Editing a nanobody against an archaeal lipoate-protein ligase

Target, an archaeal lipoate-protein ligase or possibly one domain of it: MHTQAMEKVEGGKLLVIKVDFGDKIEKVDITGDFFAHPEESIKEIEKRLAGIKKDFDEKEIAEELQKVIAEKGYQLIGLDAAAIARVLKKAVDQK

Starting binder, a nanobody (VHH): EVQLVESGGGVVQPGGSLRLSCVASRIDFEIYLMAWYRQTPGNQRDWLATISFLRYTDYADSVKGRFTVSRDNAKNTVYLQMNSLRPEDTALYYCRDEIEEYWGQGTLVTVSS

Modelled complex:
Amino acid sequence: MHTQAMEKVEGGKLLVIKVDFGDKIEKVDITGDFFAHPEESIKEIEKRLAGIKKDFDEKEIAEELQKVIAEKGYQLIGLDAAAIARVLKKAVDQK
Amino acid sequence: EVQLVESGGGVVQPGGSLRLSCVASRIDFEIYLMAWYRQTPGNQRDWLATISFLRYTDYADSVKGRFTVSRDNAKNTVYLQMNSLRPEDTALYYCRDEIEEYWGQGTLVTVSS
């Protein structure tokens, strides 16, 4: 399946997540009005989401992404781990 | 250039166990979605198991319950624990990066009396 969800997050900035999935997430595309440094950080987050079950626990994924963001020193403005997990869950839960 | 390096293959009796490892040769290459395959002569490579960066796993029916894929992200390494081995598990075992589509060189597993 291919779906997307969007949400206005911090400061009215848009977050859009597109996802290809079957029983598991195959591909994630994160775009929006945010700043991310280093520039590859978003692609690296997208790659880390590949292969998880579509019925994932939103809080578990948010916590794991926050650990990665902190460990790698990614600087995200207008975007955080909780927002990514929340909008991804919205995208996979669409019927 | 990135190389995936498998290790841990060898000769084992039926009913035995082996643990395979797969690691990227370059320190700056991170592994994400990874899979194990095996191949016998004259056949296509068969998918066995997949593990995501966040440790979500999936298995082929033929190995479910006997094989376990795991990873140590601090060591940038993926493992395949193979239990209750049978002669039909004899094959060349490969790891694959499912995102960048790189293959390892393979490690030979022989299960024989």
């Amino acid at each position: 399946m291919h779906t997307q969800a969007m949400e206005k997050v911090e400061g009215g900035k848009l977050l859009v997540i597109k996802v290809d999935f079957g029983d598991k997430i195959e591909k994630v595309d994160i775009t929006g009005d945010f700043f991310a440094h280093p520039e590859e950080s978003i692609k690296e987050i997208e790659k880390r989401l590949a292969g998880i079950k579509k019925d994932f626990d939103e809080k578990e994924i948010a916590e794991e992404l926050q650990k990665v963001i902190a460990e790698k020193g990614y600087q995200l403005i207008g975007l955080d781990a909780a927002a990514i997990a929340r909008v991804l869950k919205k995208a996979v839960d669409q019927k | 250039e990135v190389q995936l390096v498998e290790s841990g293959g060898g000769v084992v009796q039926p009913g035995g166990s082996l643990r395979l490892s797969c690691v990227a040769s370059r320190i700056d290459f991170e592994i994400y979605l990874m899979a194990w395959y095996r191949q016998t002569p004259g056949n296509q490579r068969d998918w066995l198991a997949t593990i995501s960066f966040l440790r979500y796993t999936d298995y082929a029916d033929s190995v479910k319950g006997r094989f376990t894929v795991s990873r140590d992200n601090a060591k940038n390494t993926v493992y395949l624990q193979m239990n209750s081995l049978r002669p039909e598990d004899t094959a060349l075992y490969y790891c694959r990066d499912e995102i960048e589509e790189y293959w390892g060189q393979g490690t030979l597993v022989t299960v024989s009396s």

The site on the target combines helical residues, including K47, R48, I61, E64, L65, V68 and K72, with the loop residues D23, K24 and A50 to K53. It mixes charged side chains with hydrophobic ones, and the starting binder reaches it with all three variable loops, CDR1, CDR2 and CDR3. Numbering is sequential along each chain and follows no antibody scheme.

All structures and binding outcomes here are computed, and none is measured. A script chooses the edits, and each step is made on, and compared with, the best design so far, called the parent. Edits always name binder residues.

Step 1. E30→D in CDR1 is predicted to be about binding-neutral. The binder's glutamate forms salt bridges with target R48 and K72, and the shorter aspartate keeps them, while also lying near the like charge of target E44. Either acid seems able to serve these basic residues. The parent keeps E30.

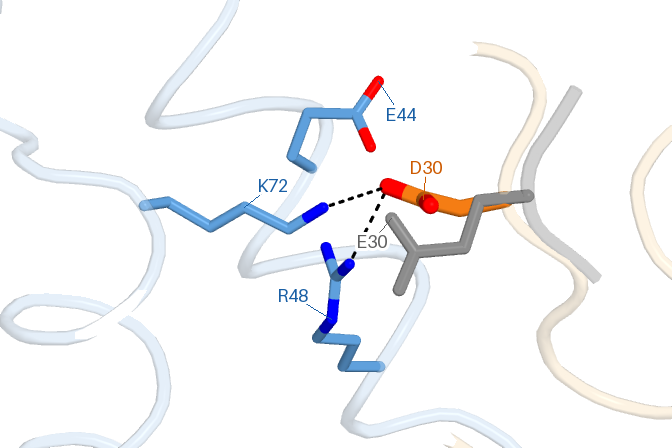
E30→D beside target E44, R48 and K72, with the old side chain in gray, the new one in orange and target residues in blue. In every panel, a dashed line is a polar contact in that particular model; the description keeps to bonds found in a majority of the models.

Step 2. L54→F in CDR2 versus the parent: a large predicted binding advantage to the variant. Leucine rests against target I52 and E64. Phenylalanine keeps those contacts and also reaches target R48, L65 and V68, so the larger ring probably covers a hydrophobic patch that leucine leaves open. Elsewhere, binder E30 now lies near the negative charge of target E44, but any repulsion is too small to cancel the gain. F54 is carried forward.

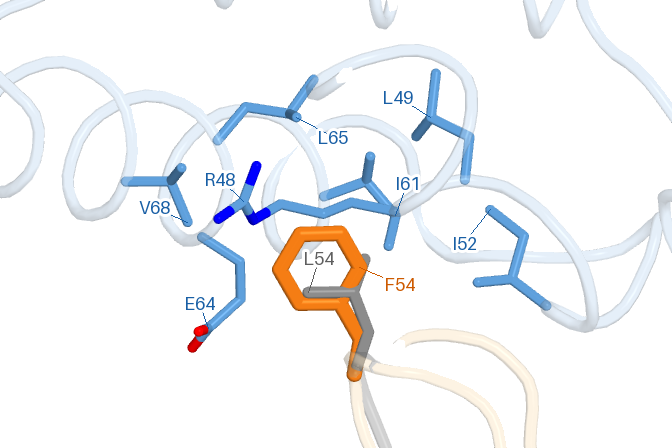
L54→F among target R48, I52, E64, L65 and V68.

Step 3. Under I99→H in CDR3, the predicted affinity moves sharply downward. Isoleucine lies against target K47. Histidine does too, and adds a hydrogen bond to that residue's backbone, so the contacts alone do not explain the loss. One possibility is that the hydrocarbon stem of the lysine suits an aliphatic partner better than a polar ring that must shed water. I99 stays.

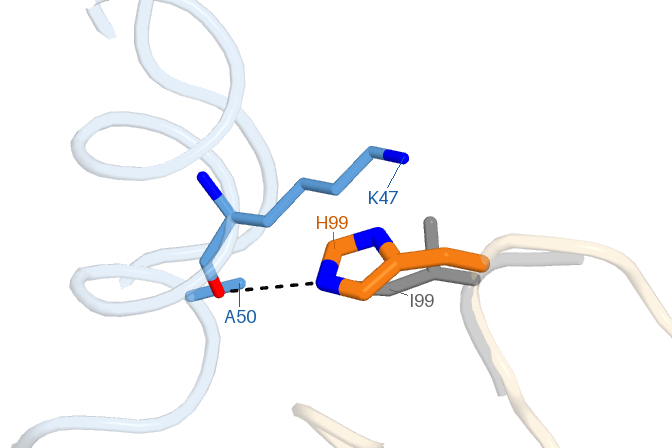
I99→H next to target K47 and A50.

Step 4. With D58→Y in CDR2, the binder is predicted to hold the target more tightly. Aspartate touches only target K24. Tyrosine lies against target K24 and G51 and forms hydrogen bonds to the backbone of G51 and K53. The gain plausibly comes from a side chain that offers a flat packing face and is long enough to bring a polar group to the loop's main chain. Y58 joins the parent.

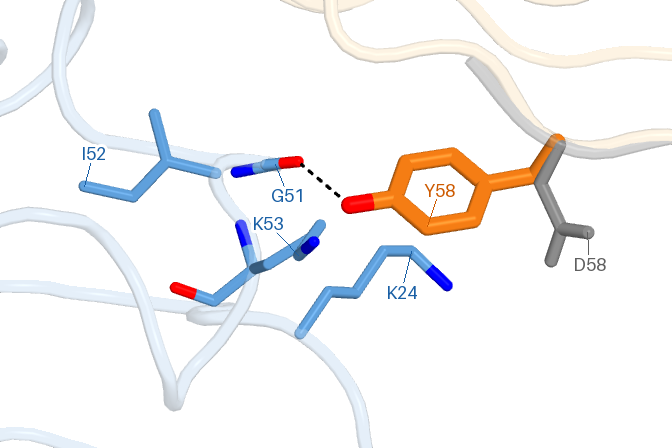
D58→Y with target K24, G51, I52 and K53.

Step 5. Basically, S52→F in CDR2 pushes predicted binding far downward. The binder's serine sits against target G51, whereas the variant cannot be placed on the target with confidence, so its contacts are unknown. Glycine has no side chain and allows a very close approach, which suggests that a phenyl ring has no room here. S52 stays.

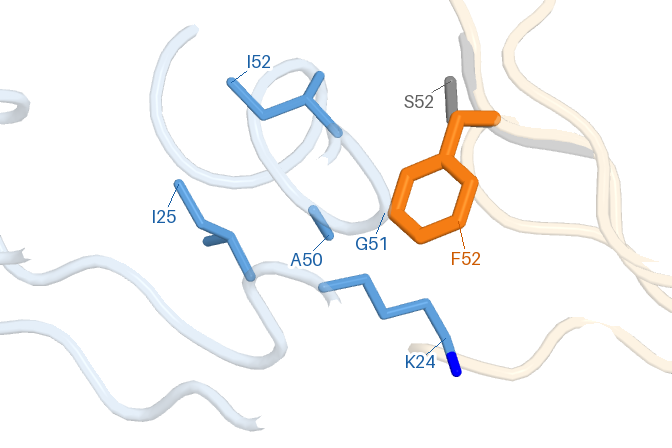
S52→F near target K24, A50, G51 and I52, with the variant laid onto the parent's pose.

Step 6. Y58→Q is a predicted loss for binding. Glutamine still touches target K24, but gives up the tyrosine's packing against target G51 and its hydrogen bonds to the loop backbone. An amide can form such bonds in principle, so polarity alone appears insufficient, and the reach and rigidity of the ring may matter. The parent keeps Y58.

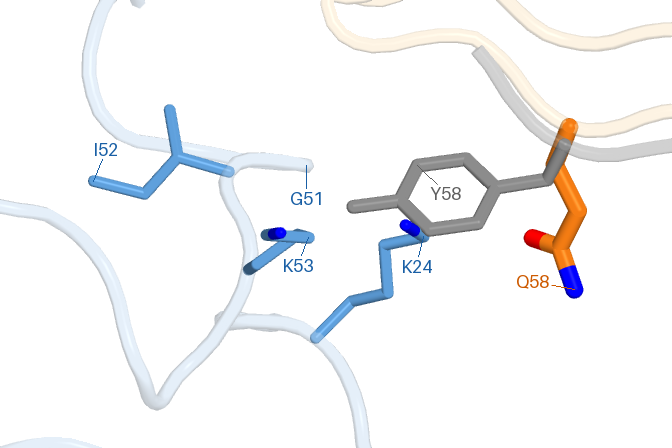
Y58→Q with target K24, G51, I52 and K53.

Step 7. S52→Y versus the parent: a large predicted binding advantage to the parent. Serine fits against target G51, but with tyrosine no reliable bound arrangement emerges. The result matches that of phenylalanine, so adding a hydroxyl to the ring brings no rescue, and bulk is the likely problem in both cases. S52 is retained.

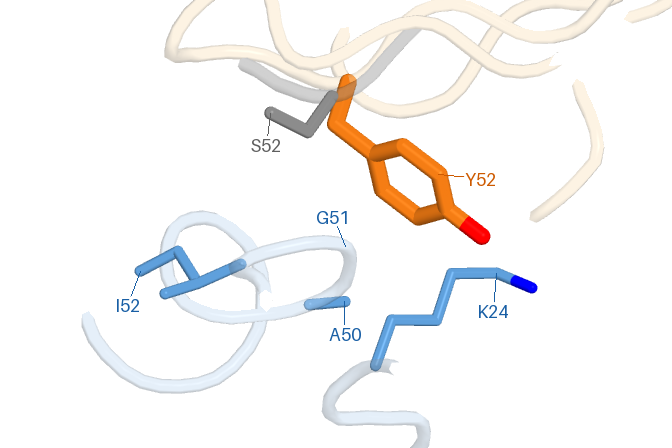
S52→Y near target K24, A50, G51 and I52.

Step 8. Under F54→Q in CDR2 together with E100→Q in CDR3, the computed affinity falls steeply. In the parent, F54 covers target R48, I52, E64, L65 and V68, and E100 forms a salt bridge with target K47. The variant's position on the target is uncertain. It loses a hydrophobic ring and a complementary charge at once, and either could account for the fall. Neither edit is kept.

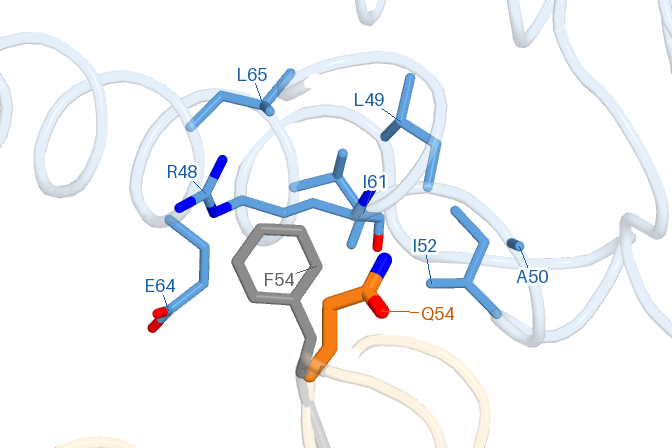
F54→Q among target R48, I52, E64 and L65, with the variant superposed on the parent's pose.

Step 9. With Y58→N, the binder is predicted to hold the target more loosely. Like glutamine, asparagine keeps only the contact with target K24, and the hydrogen bonds to the backbone of target G51 and K53 disappear. It is close in size to the original aspartate and is probably too short to span both target loops. Y58 remains in the parent.

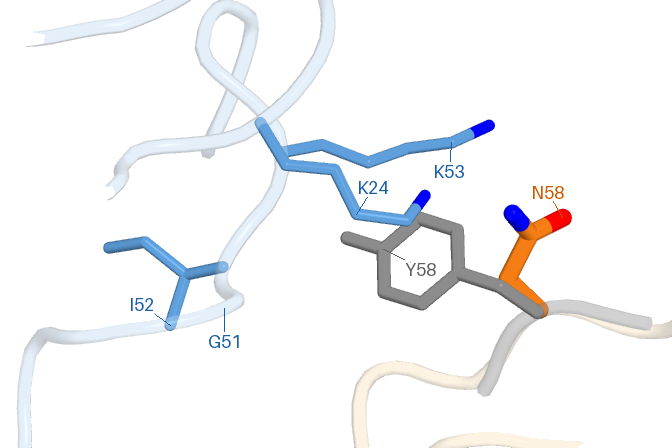
Y58→N with target K24, G51, I52 and K53.

Step 10. L33→V in CDR1 pushes modelled binding a long way downward. Leucine rests on target A50, and the valine variant has no dependable placement from which to read contacts. Both residues are hydrophobic, which points to shape as the cause. Valine is shorter and branches next to the backbone, so it may fail to reach the alanine's small methyl group. L33 stays.

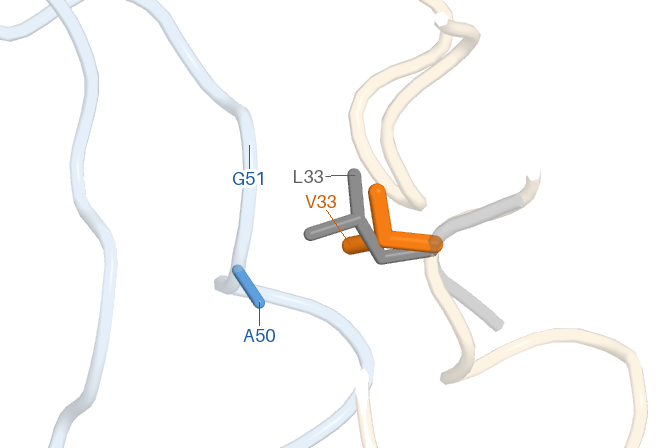
L33→V beside target A50 and G51, with the variant laid onto the parent's pose.

Step 11. F53→E in CDR2 is a large predicted loss for binding. Phenylalanine lies against target R48. Glutamate keeps that contact and adds a salt bridge to the same arginine, so the contacts would not suggest this result. An aromatic face may suit the arginine better than a charge that is costly to take out of water, especially as binder E30 already pairs with it in the parent. The edit is dropped.

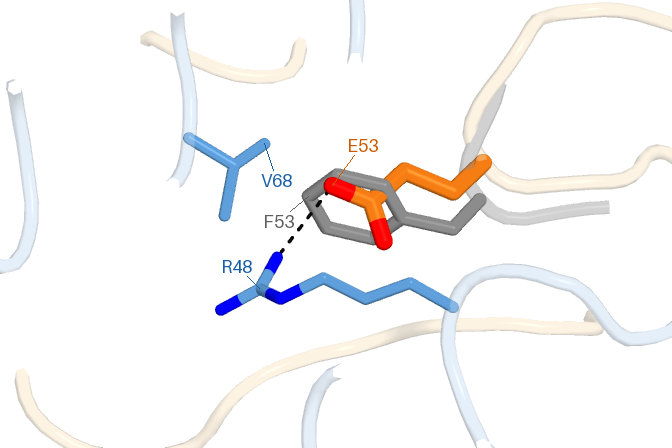
F53→E with target R48 and V68.

Step 12. F53→Y plus Y58→W versus the parent: predicted binding advantage to the variant. Binder Y53 lies against target R48 as the phenylalanine did. Binder W58 keeps the contact with target K24 and the hydrogen bond to the G51 backbone. It gives up packing against target G51 and the bond to the K53 backbone, but now packs against target D23 and K53. The broader indole ring may be responsible, although neither edit is tested alone and the credit cannot be assigned. Both are carried forward.

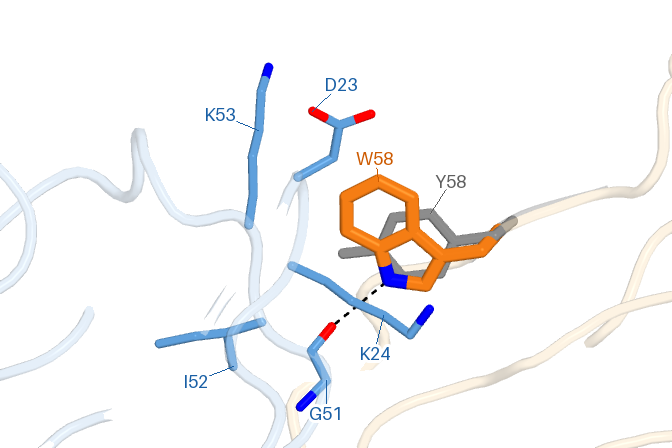
Y58→W with target D23, K24, G51 and K53.

Step 13. Under F54→H and Y56→F, both in CDR2, the expected affinity moves far downward. In the current parent, F54 contacts target R48, E64, L65 and V68, while Y56 contacts target I52, K53 and I61. The variant cannot be positioned reliably. A smaller, more polar ring at binder position 54 would plausibly suit the hydrophobic patch poorly, consistent with steps 2 and 8, but the missing hydroxyl at position 56 could also contribute. F54 and Y56 stay.

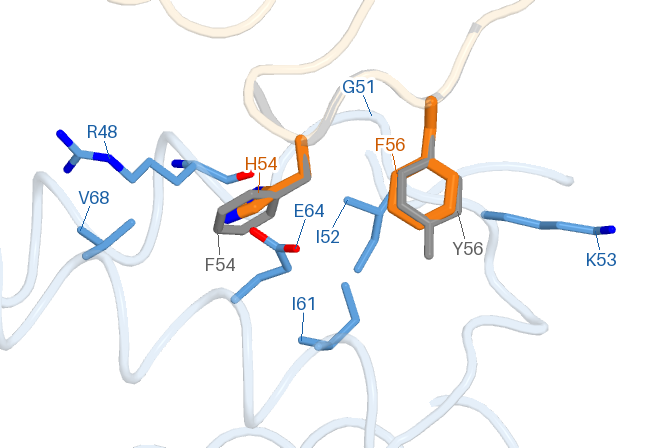
F54→H and Y56→F near target R48, I52, K53, I61, E64 and V68, with the variant superposed on the parent's pose.

Step 14. With W58→N, the binder is modelled as binding more loosely. Tryptophan spreads across target D23, K24 and K53 and bonds to the G51 backbone, whereas asparagine only grazes K24. Asparagine has now fallen behind both tyrosine and tryptophan, which supports the idea that this position needs a large ring to engage both loops. W58 is retained.

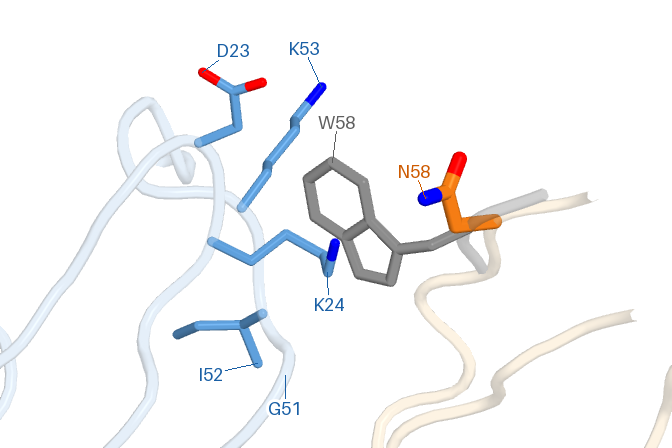
W58→N with target D23, K24, G51 and K53.

Step 15. Together, Y53→I and R55→H in CDR2 push predicted binding strongly downward. Binder Y53 lies against target R48, and binder R55 has no consistent contact with the target. The variant yields no trustworthy model of the complex. Loss of the aromatic face would fit step 11, but the edits are not separated, and R55 might matter indirectly through loop shape or overall charge. The parent is unchanged.

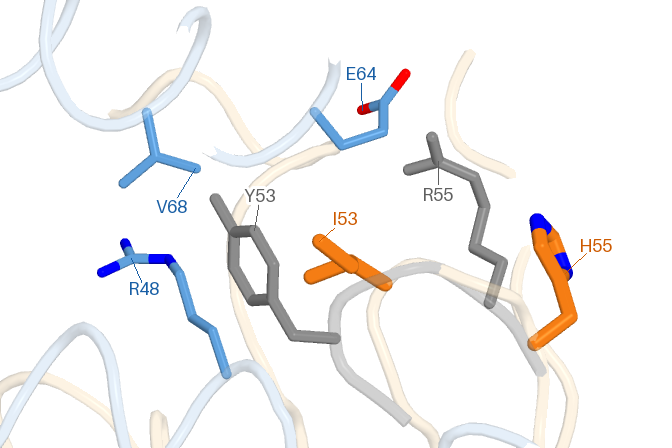
Y53→I and R55→H near target R48, E64 and V68.

Step 16. L33→T with Y53→W is a large loss for computed binding. The parent sets L33 against target A50 and Y53 against target R48, and where the variant sits is unclear. Threonine is short and branched like the valine of step 10, so that edit alone might explain the result. Tryptophan could also be too large at binder position 53, but this pair cannot show it. Both edits are dropped.

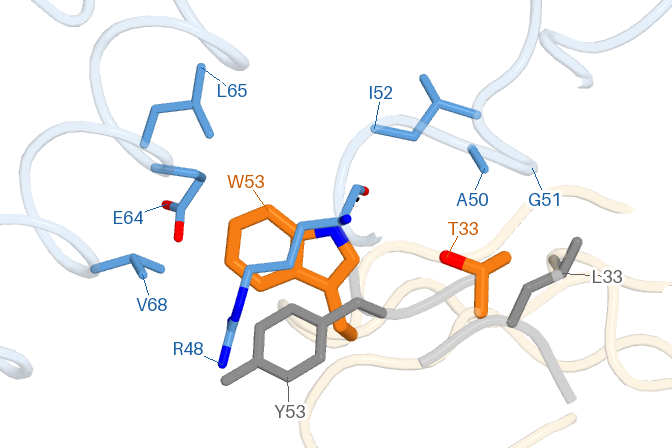
L33→T and Y53→W near target R48, A50, G51, E64 and V68.

Step 17. W58→K plus E100→F versus the parent: predicted binding advantage to the parent. Lysine forms a salt bridge with target D23 and still touches K24, but loses the tryptophan's contact with target K53 and its hydrogen bond to the G51 backbone. Phenylalanine lies against target K47 in place of the glutamate's salt bridge. The new contacts apparently do not repay the lost ones, though the share of each edit is unknown. Neither is kept.

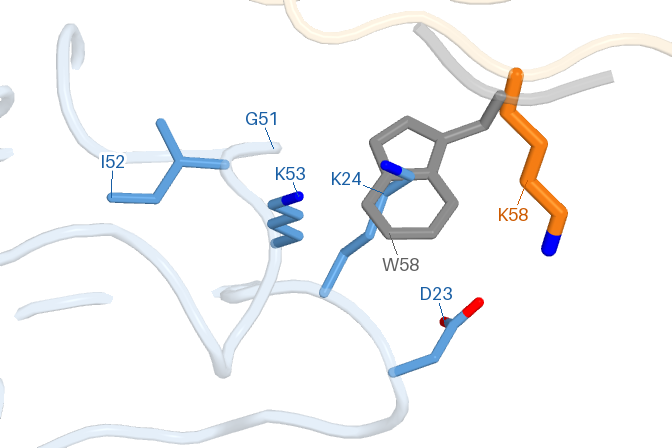
W58→K with target D23, K24, G51 and K53.

The best design overall is the one made in step 12, which differs from the start by F53→Y, L54→F and D58→W, all in CDR2. It is predicted to bind far better than the starting nanobody, and its interface is modelled with confidence.

Final binder: EVQLVESGGGVVQPGGSLRLSCVASRIDFEIYLMAWYRQTPGNQRDWLATISYFRYTWYADSVKGRFTVSRDNAKNTVYLQMNSLRPEDTALYYCRDEIEEYWGQGTLVTVSS

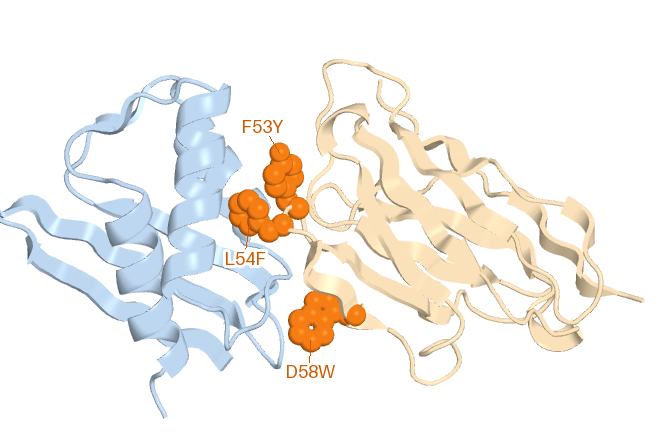
The whole final complex, with the target in pale blue, the binder in pale orange and the side chains that differ from the start as orange spheres.

Against this target, the predictions favor an aromatic CDR2 supported by acidic residues in the other two loops. Binder position 54 does best with phenylalanine, which reaches the helical patch at target L65 and V68 and gives the largest predicted gain of any step. Position 58 favors a large ring that can donate a hydrogen bond, tryptophan or tyrosine, lying against target K24 and bonding to the G51 backbone. Position 53 suits phenylalanine or tyrosine against target R48. Binder Y56 covers target I52, K53 and I61, though its contribution is not tested alone.

Around these rings, the predictions favor keeping the small S52 against target G51, L33 against target A50 and the aliphatic I99 against target K47. Either glutamate or aspartate serves at binder position 30 to pair with target R48 and K72. Binder E100 pairs with target K47, although the evidence for keeping it comes only from combined edits.

The predictions argue against bulky rings at binder position 52, short branched residues at 33, histidine at 99, glutamate at 53, and aspartate or amides at 58. With less certainty, they also disfavor polar replacements at 54. An added salt bridge or hydrogen bond is not enough to improve predicted binding here, and the designs that advance are those in which an aromatic side chain covers more of the target.